The target is an NAD-dependent protein deacylase from Gammaproteobacteria, possibly one domain of it: MSDNLKSSQLTDKQVESLARALEQAQHIVVMTGAGVSADSGIDTFRGKQNSLWAKYDPVTLASPEGFAKDPETVWQWYQWRRQQIEQATPNATHNMLAKLAERFSLSLITQNVDGLHHRAGSQQVAELHGNITVNRCNGECCDYQSANADSSAELSLCPQCKEHYLRPGVVWFGESLDENVLSYAEQAAQKADLFLSVGTSSQVYPAAGFAHIAKSHGATLIEINPQATALTSGVDLAIAQPAAKVFSALKRQ

The starting design is a 91-residue minibinder: MLDEEEQLKLAAKRVVKILKENEGLDVSEEDLEVLGKKSSPGKKDTFTFYFEFSDRIVYVTISSSGNYRMMFGNNGDELWELMFDFILNNF

Here is the predicted structure of the unmutated complex.
Amino acid sequence: MSDNLKSSQLTDKQVESLARALEQAQHIVVMTGAGVSADSGIDTFRGKQNSLWAKYDPVTLASPEGFAKDPETVWQWYQWRRQQIEQATPNATHNMLAKLAERFSLSLITQNVDGLHHRAGSQQVAELHGNITVNRCNGECCDYQSANADSSAELSLCPQCKEHYLRPGVVWFGESLDENVLSYAEQAAQKADLFLSVGTSSQVYPAAGFAHIAKSHGATLIEINPQATALTSGVDLAIAQPAAKVFSALKRQ
Amino acid sequence: MLDEEEQLKLAAKRVVKILKENEGLDVSEEDLEVLGKKSSPGKKDTFTFYFEFSDRIVYVTISSSGNYRMMFGNNGDELWELMFDFILNNF
């Protein structure tokens, strides 16, 4: 559309439309993805990041096979990644979503593992892909998990079972998602009358499917992402801007 | 519980359903080429299946209970690029 030739700028109409949708909604669901973490500077490994780890292919670092083959290297990569996340701070998106949850019925679902929503004060966050700040037992039959207290600590055995290494509490490539987290997210999407898809390319399922569930149950669907995605043609409003910029502007309302 | 053959069939059905419903494509399970499968250490009831349809790779991890995760690649993406983008976008 010709009016979109200026779409690099966030318009007052877009911010006002988002604000009205939030005020009118009874049940808000927000799905966040990597674009929200990127606004806090976490998406730095593509660029001029530490070349020490550039030699490892990502599957090696984020799969059960990679961990089984070289658990020490994988552990040290996650310790390094945790240190990077510790240097990051929540951005306007994280902060505003925490504030909105104090005022509105808001269910927050995230693909991100960095824990920044919790650091911003969000309480009930459905973490579809787990949480990097958590350690859990690598054994299938052990339910031990705990917060990672020291991002410089060496690889160690699970203190509960004493048979399997501790591992990062994320969902690796080749692992399935937690049934309870999925059930919560699905039920939230079914009840939503407003669904915000924020900072995600909508290529990963079932995460991307929750927007479609919400739409099919009558929700207004708003996308906030700097680029078009697989979801864009189906939304009621697309705001082609970085999420932090949009939520900064919303905060001033 | 689903066996491996049932998991493959369900994975293919999920890919087709998403392509039809979310992308509006007229596709069937026959349009998917199975490129391969993998199992993971310690995950005896979970398989990862790789499909190709047109010029896109789709990765589907699915358990014997039917729980799953999949990622659609862009046109022309190789499997390593799809998995690299997944790591970038999630970890």

The site includes the target's loops at Val171–Leu177 and Gln203–Tyr205, which meet the binder's strands, and a largely hydrophobic patch around the target's Phe45 and Pro58, which meets its second helix. Every structure and outcome here is computed, by comparing predicted interfaces, and none is measured. Each step mutates the best design so far and is judged against it.

Step 1 is T61L/F84Y. The binder's Thr61, on strand 3, lies against target Gly174 and Glu175, and its Phe84, on helix 2, against target Phe45 and Pro58. How would this change predicted engagement with the target?

Result: It weakens engagement. Leu61 adds contact with target Ser176, but Tyr84 loses target Phe45. A hydroxyl may suit that hydrophobic patch poorly, though either mutation could be responsible.

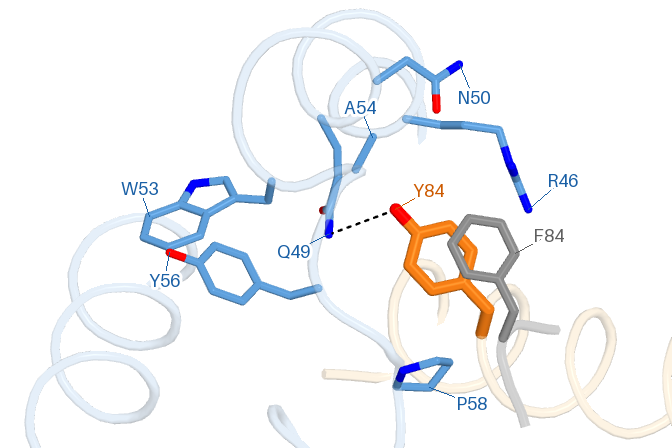
F84Y near target Trp53, Tyr56 and Pro58, with the old side chain gray, the new one orange and target residues blue. Each close-up shows one of several predicted models, with close polar atoms joined by dashes; a bond that most other predictions lack is treated as absent in the text.

Step 2 is T61P/M70F. Thr61 touches target Gly174 and Glu175, while the binder's Met70, on strand 4, makes a backbone hydrogen bond with target Tyr205. Is this variant predicted to bind worse?

Result: Yes, worse. Phe70 keeps the bond and rests against that tyrosine, but Pro61 has no lasting target contact. Proline lacks a backbone NH and may disturb the strand, though its effect is not isolated.

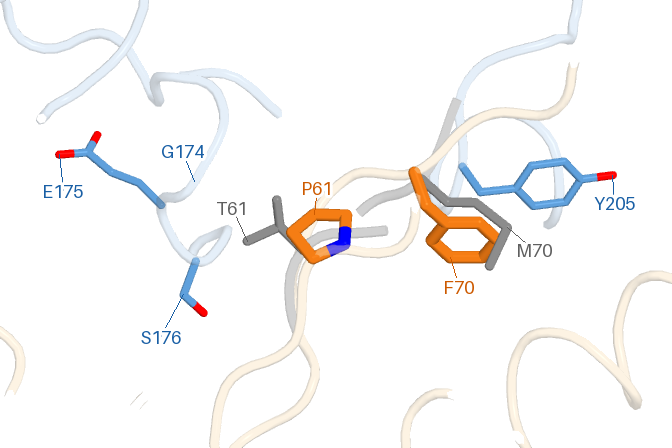
M70F and T61P with target Gly174, Glu175, Ser176 and Tyr205.

Step 3 is I18V/F72E. The binder's Ile18, on helix 1, and Phe72, on strand 4, both touch target Tyr205, and Phe72's backbone bonds to target Gln203. Might this variant be expected to bind more poorly?

Result: Yes, much poorer binding is expected, and no reliable bound arrangement emerges. Shortening one hydrophobic neighbor of the tyrosine and putting a charge on the other plausibly undermines the packing there.

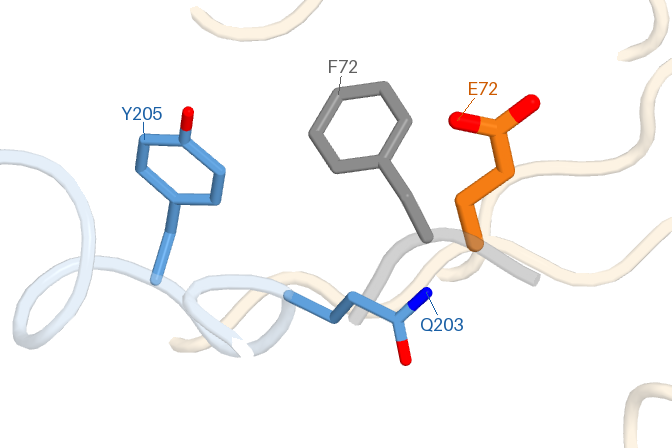
F72E with target Gln203 and Tyr205.

Step 4 is F86L. The binder's Phe86, on helix 2, sits against target Val204. What is the predicted effect on binding?

Result: Negative. Leu86 still reaches that valine, but the binder's Phe91 loses target Val113 and Val170. The larger ring may help seat the end of the chain.

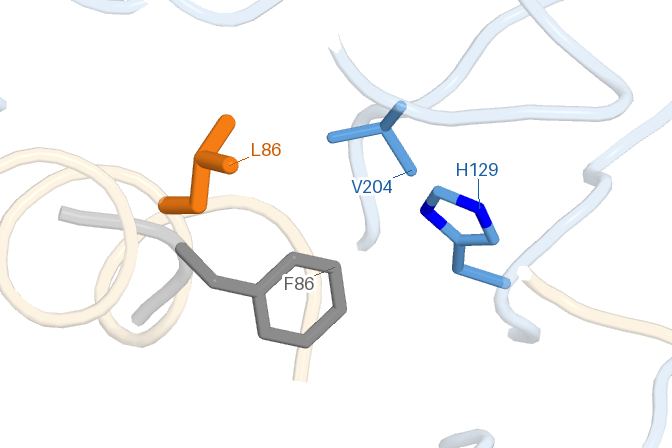
F86L with target His129 and Val204.

Step 5 is S40I/Y59F. The binder's Ser40, in a loop, touches target Pro64 and hydrogen-bonds to target Glu65. Its Tyr59, on strand 3, rests on target Phe173 and bonds to the target's Gly174 backbone. Is this bad news for predicted binding?

Result: No, neither good nor bad. Both hydrogen bonds go, but Ile40 touches target Pro64 and Gly174, and Phe59 stays on target Phe173. The bonds may be dispensable, or the new packing may offset them.

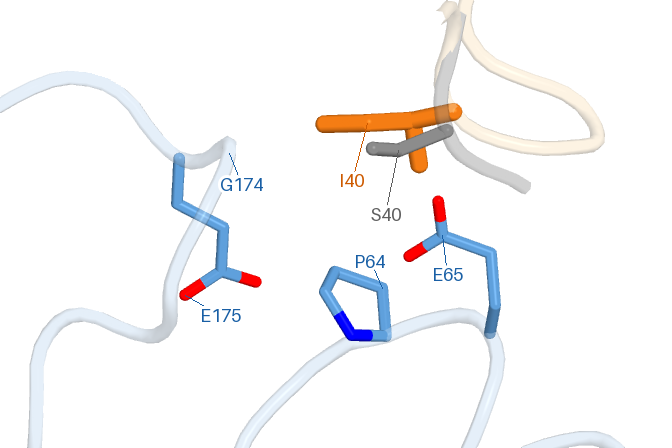
S40I with target Pro64, Glu65, Gly174 and Glu175.

Step 6 is Y50F/S63R. The binder's Tyr50, on strand 2, has no consistent target contact, and its Ser63, on strand 3, just grazes target Ser176. How would predicted engagement change?

Result: It weakens. Phe50 reaches target Phe173 and Arg63 leans on target Ser176, but the binder's Ser40 and Arg69 lose contacts. The gains may come at the cost of fit elsewhere.

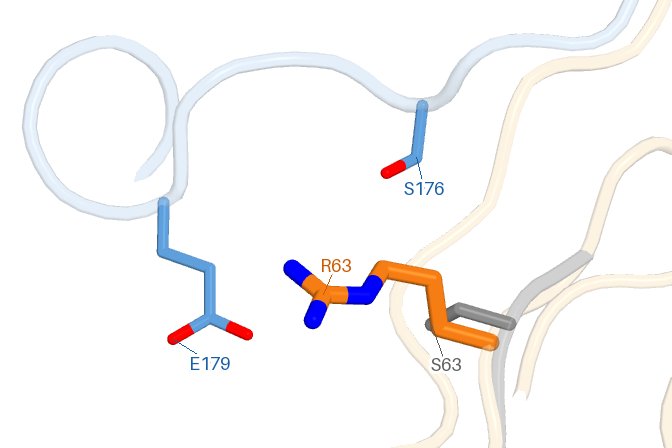
S63R with target Ser176 and Glu179.

Step 7 is N22V/R69W. The binder's Asn22, on helix 1, hydrogen-bonds to target Tyr205 and His212. Its Arg69, on strand 4, bonds to the target's Val171 backbone and lies among target Val171, Leu177 and Val204. Is this variant predicted to bind worse?

Result: No, better, and both mutations are carried forward. Val22 touches target His212 without the hydrogen bonds. Trp69 settles against target Phe173 and Leu177 and bonds to the target's Glu175 backbone. These hydrophobic surroundings probably suit an indole better than a charge, though Val22 may contribute too.

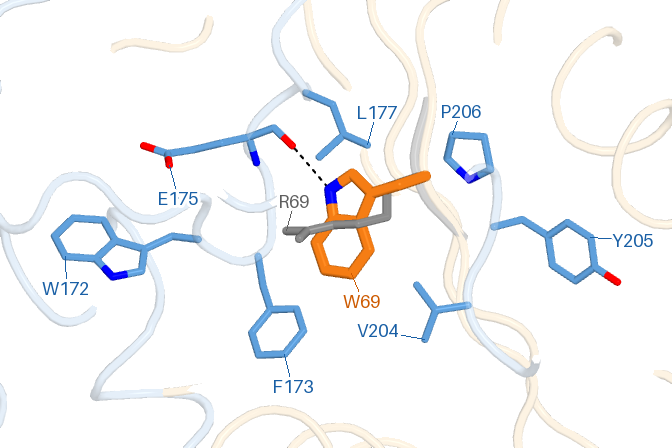
R69W with target Trp172, Phe173, Glu175, Leu177 and Val204.

Step 8 is I18V/Y68F. Ile18 touches target Tyr205, and the binder's Tyr68, on strand 4, covers target Tyr205 and Pro206. Might poorer binding be expected?

Result: Yes, poorer binding is expected. Val18 no longer holds a target contact, and Phe68 keeps the tyrosine but loses the proline. Trimming both side chains seems to loosen this cluster.

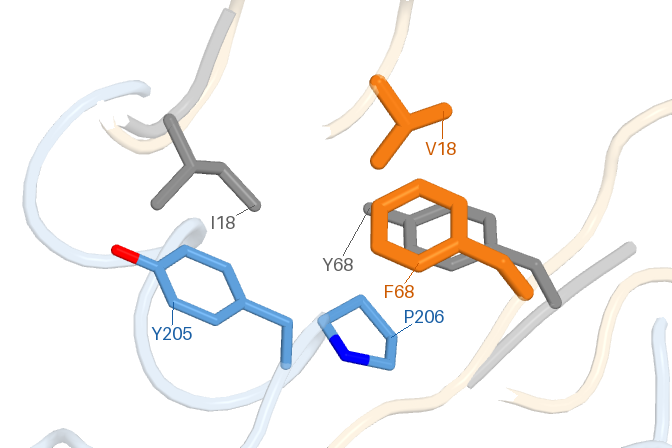
Y68F and I18V with target Tyr205 and Pro206.

Step 9 is F72H/N90S. Phe72 rests on target Tyr205 and pairs its backbone with target Gln203. The binder's Asn90, in the terminal loop, only brushes target Ala34 and Gln111–Val113. What is the predicted effect on binding?

Result: Negative, and strongly so, with no trustworthy model of the complex. Histidine may be too polar to replace Phe72, although Ser90 cannot be ruled out.

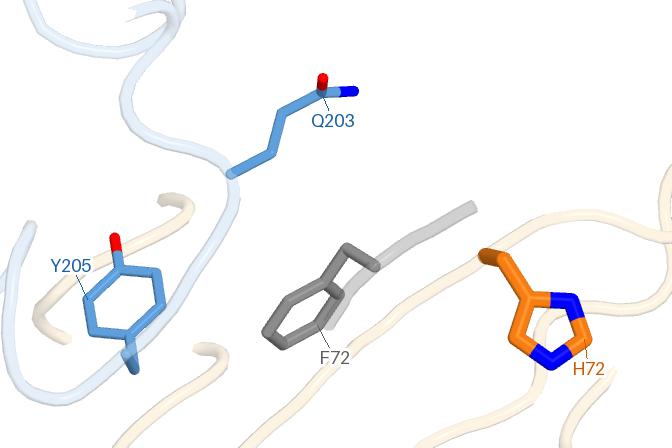
F72H, laid onto the earlier design's pose, with target Gln203 and Tyr205.

Step 10 is F72K alone, replacing the ring that rests on target Tyr205, next to target Gln203. Is this bad news for predicted binding?

Result: Yes, very bad news. The binder again cannot be placed with confidence, and this time position 72 is the only change. Together with the glutamate and histidine variants, this suggests a need for a hydrophobic ring.

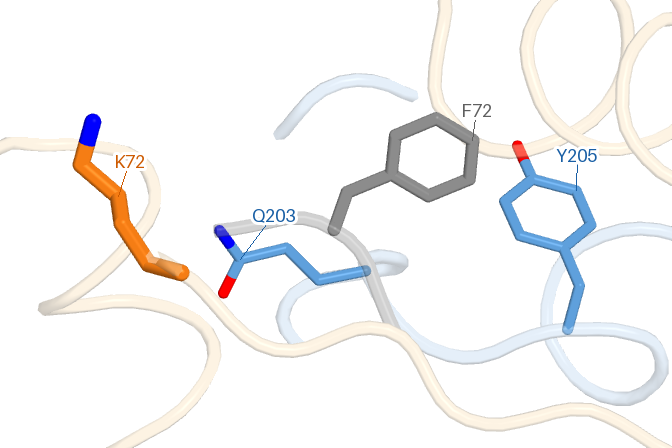
F72K, laid onto the earlier design's pose, with target Gln203 and Tyr205.

Step 11 is G42F. The binder's Gly42, in a loop, makes only glancing contact with target Glu140. How would this change predicted engagement?

Result: It weakens engagement greatly. Phe42 reaches target Pro64, Ala68 and Asn138, but the binder loses Ser40's hydrogen bond to target Glu65 and Lys43's salt bridge to target Glu140. The loop may depend on glycine's small size or unusual backbone angles.

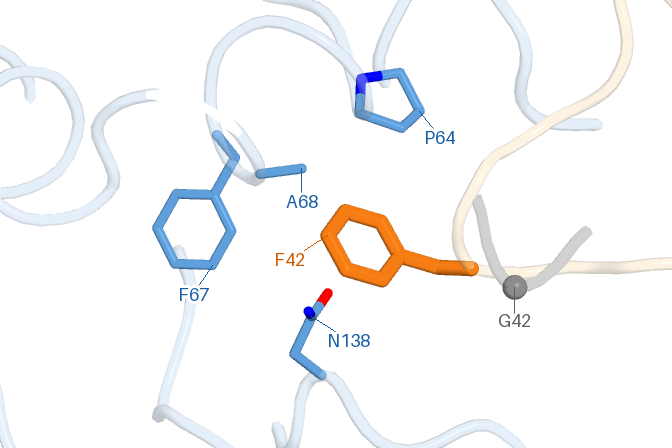
G42F with target Pro64, Phe67, Ala68 and Asn138.

Step 12 is M70I. In the best design so far, Met70 meets target Tyr205 through both side-chain packing and a backbone hydrogen bond. Is this variant predicted to bind worse?

Result: No, better, and Ile70 is kept. The backbone bond remains while the packing goes, so the contacts do not explain the gain. Beta-branched isoleucine favors strands and may steady this one.

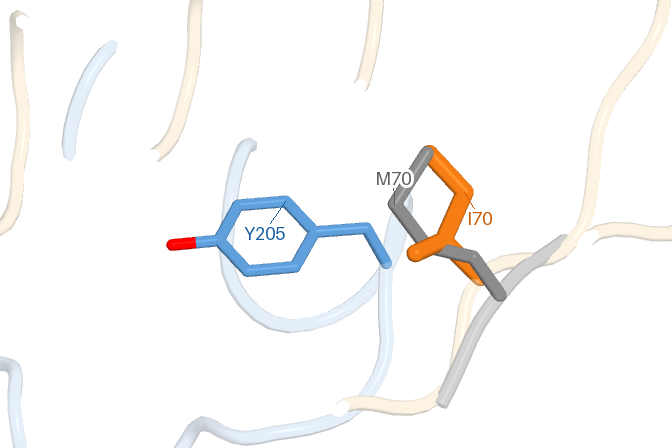
M70I with target Tyr205.

Step 13 is S40M/Y59Q. Ser40 hydrogen-bonds to target Glu65, while Tyr59 rests on target Phe173 and bonds to the target's Gly174 backbone. Might this variant be expected to bind more poorly?

Result: Yes, far more poorly. Met40 touches target Pro64 and Gly174, as Ile40 did, but Gln59 hardly reaches target Phe173. Since step 5 kept a ring at 59 and broke even, the missing ring is the likelier cause.

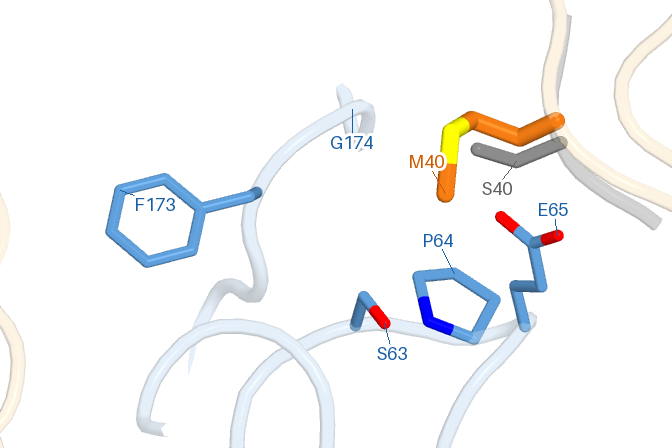
S40M with target Ser63, Pro64, Glu65, Phe173 and Gly174.

Step 14 is T61N/N90E. Here Thr61 touches target Gly174, and Asn90 is modelled hydrogen-bonding to target His129. What is the predicted effect on binding?

Result: Positive, and both mutations are kept. Asn61 bonds to the backbone of target Gly174 and Glu175, which leucine and proline side chains cannot do. Glu90 bonds to target Thr44 and the backbone of target Phe45 and Arg46. Both seem to satisfy exposed polar groups on target loops, and their contributions cannot be separated.

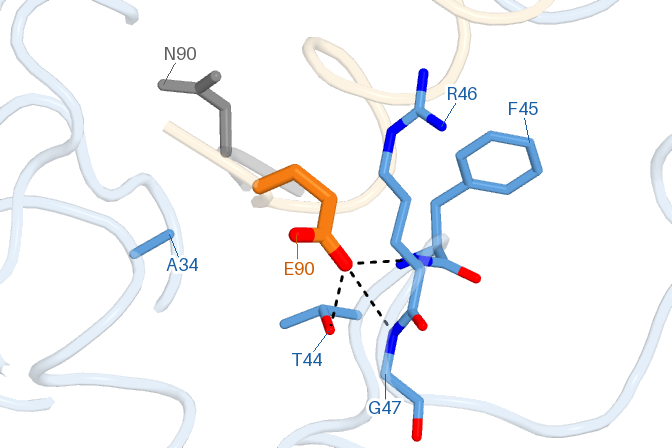
N90E, with the old binder laid onto the new pose, beside target Ala34, Thr44, Phe45, Arg46 and Gly47.

The best design overall carries N22V/T61N/R69W/M70I/N90E. It has a confidently modelled interface and is predicted to bind far better than the start: MLDEEEQLKLAAKRVVKILKEVEGLDVSEEDLEVLGKKSSPGKKDTFTFYFEFSDRIVYVNISSSGNYWIMFGNNGDELWELMFDFILNEF

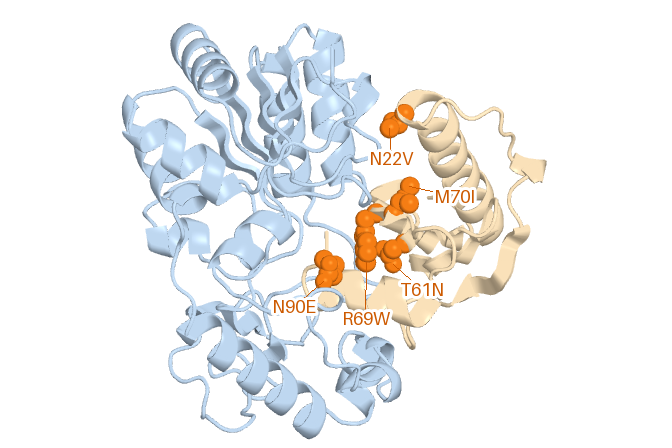
The whole final complex, with the target pale blue, the binder pale orange and side chains that differ from the start as orange spheres.

For this target, the predictions favor a binder strand that pairs with the target's Gln203 and Tyr205 backbone, with isoleucine at 70 and, above all, phenylalanine at 72. Phe86 on helix 2 and Gly42 in the loop are also worth keeping, since changing either alone lowers predicted binding.

The evidence from paired mutations is less certain. It favors Ile18 and Tyr68 around target Tyr205, Val22 by target His212, aromatic rings at 59 and 69 against target Phe173, and Phe84 on the target's Phe45–Pro58 patch. Where target loops expose their backbone, it favors hydrogen-bonding side chains such as Asn61 and Glu90.

The predictions argue against polar or charged residues at 72, bulk at 42 and probably the loss of the ring at 59, and against adding a contact that displaces those around it.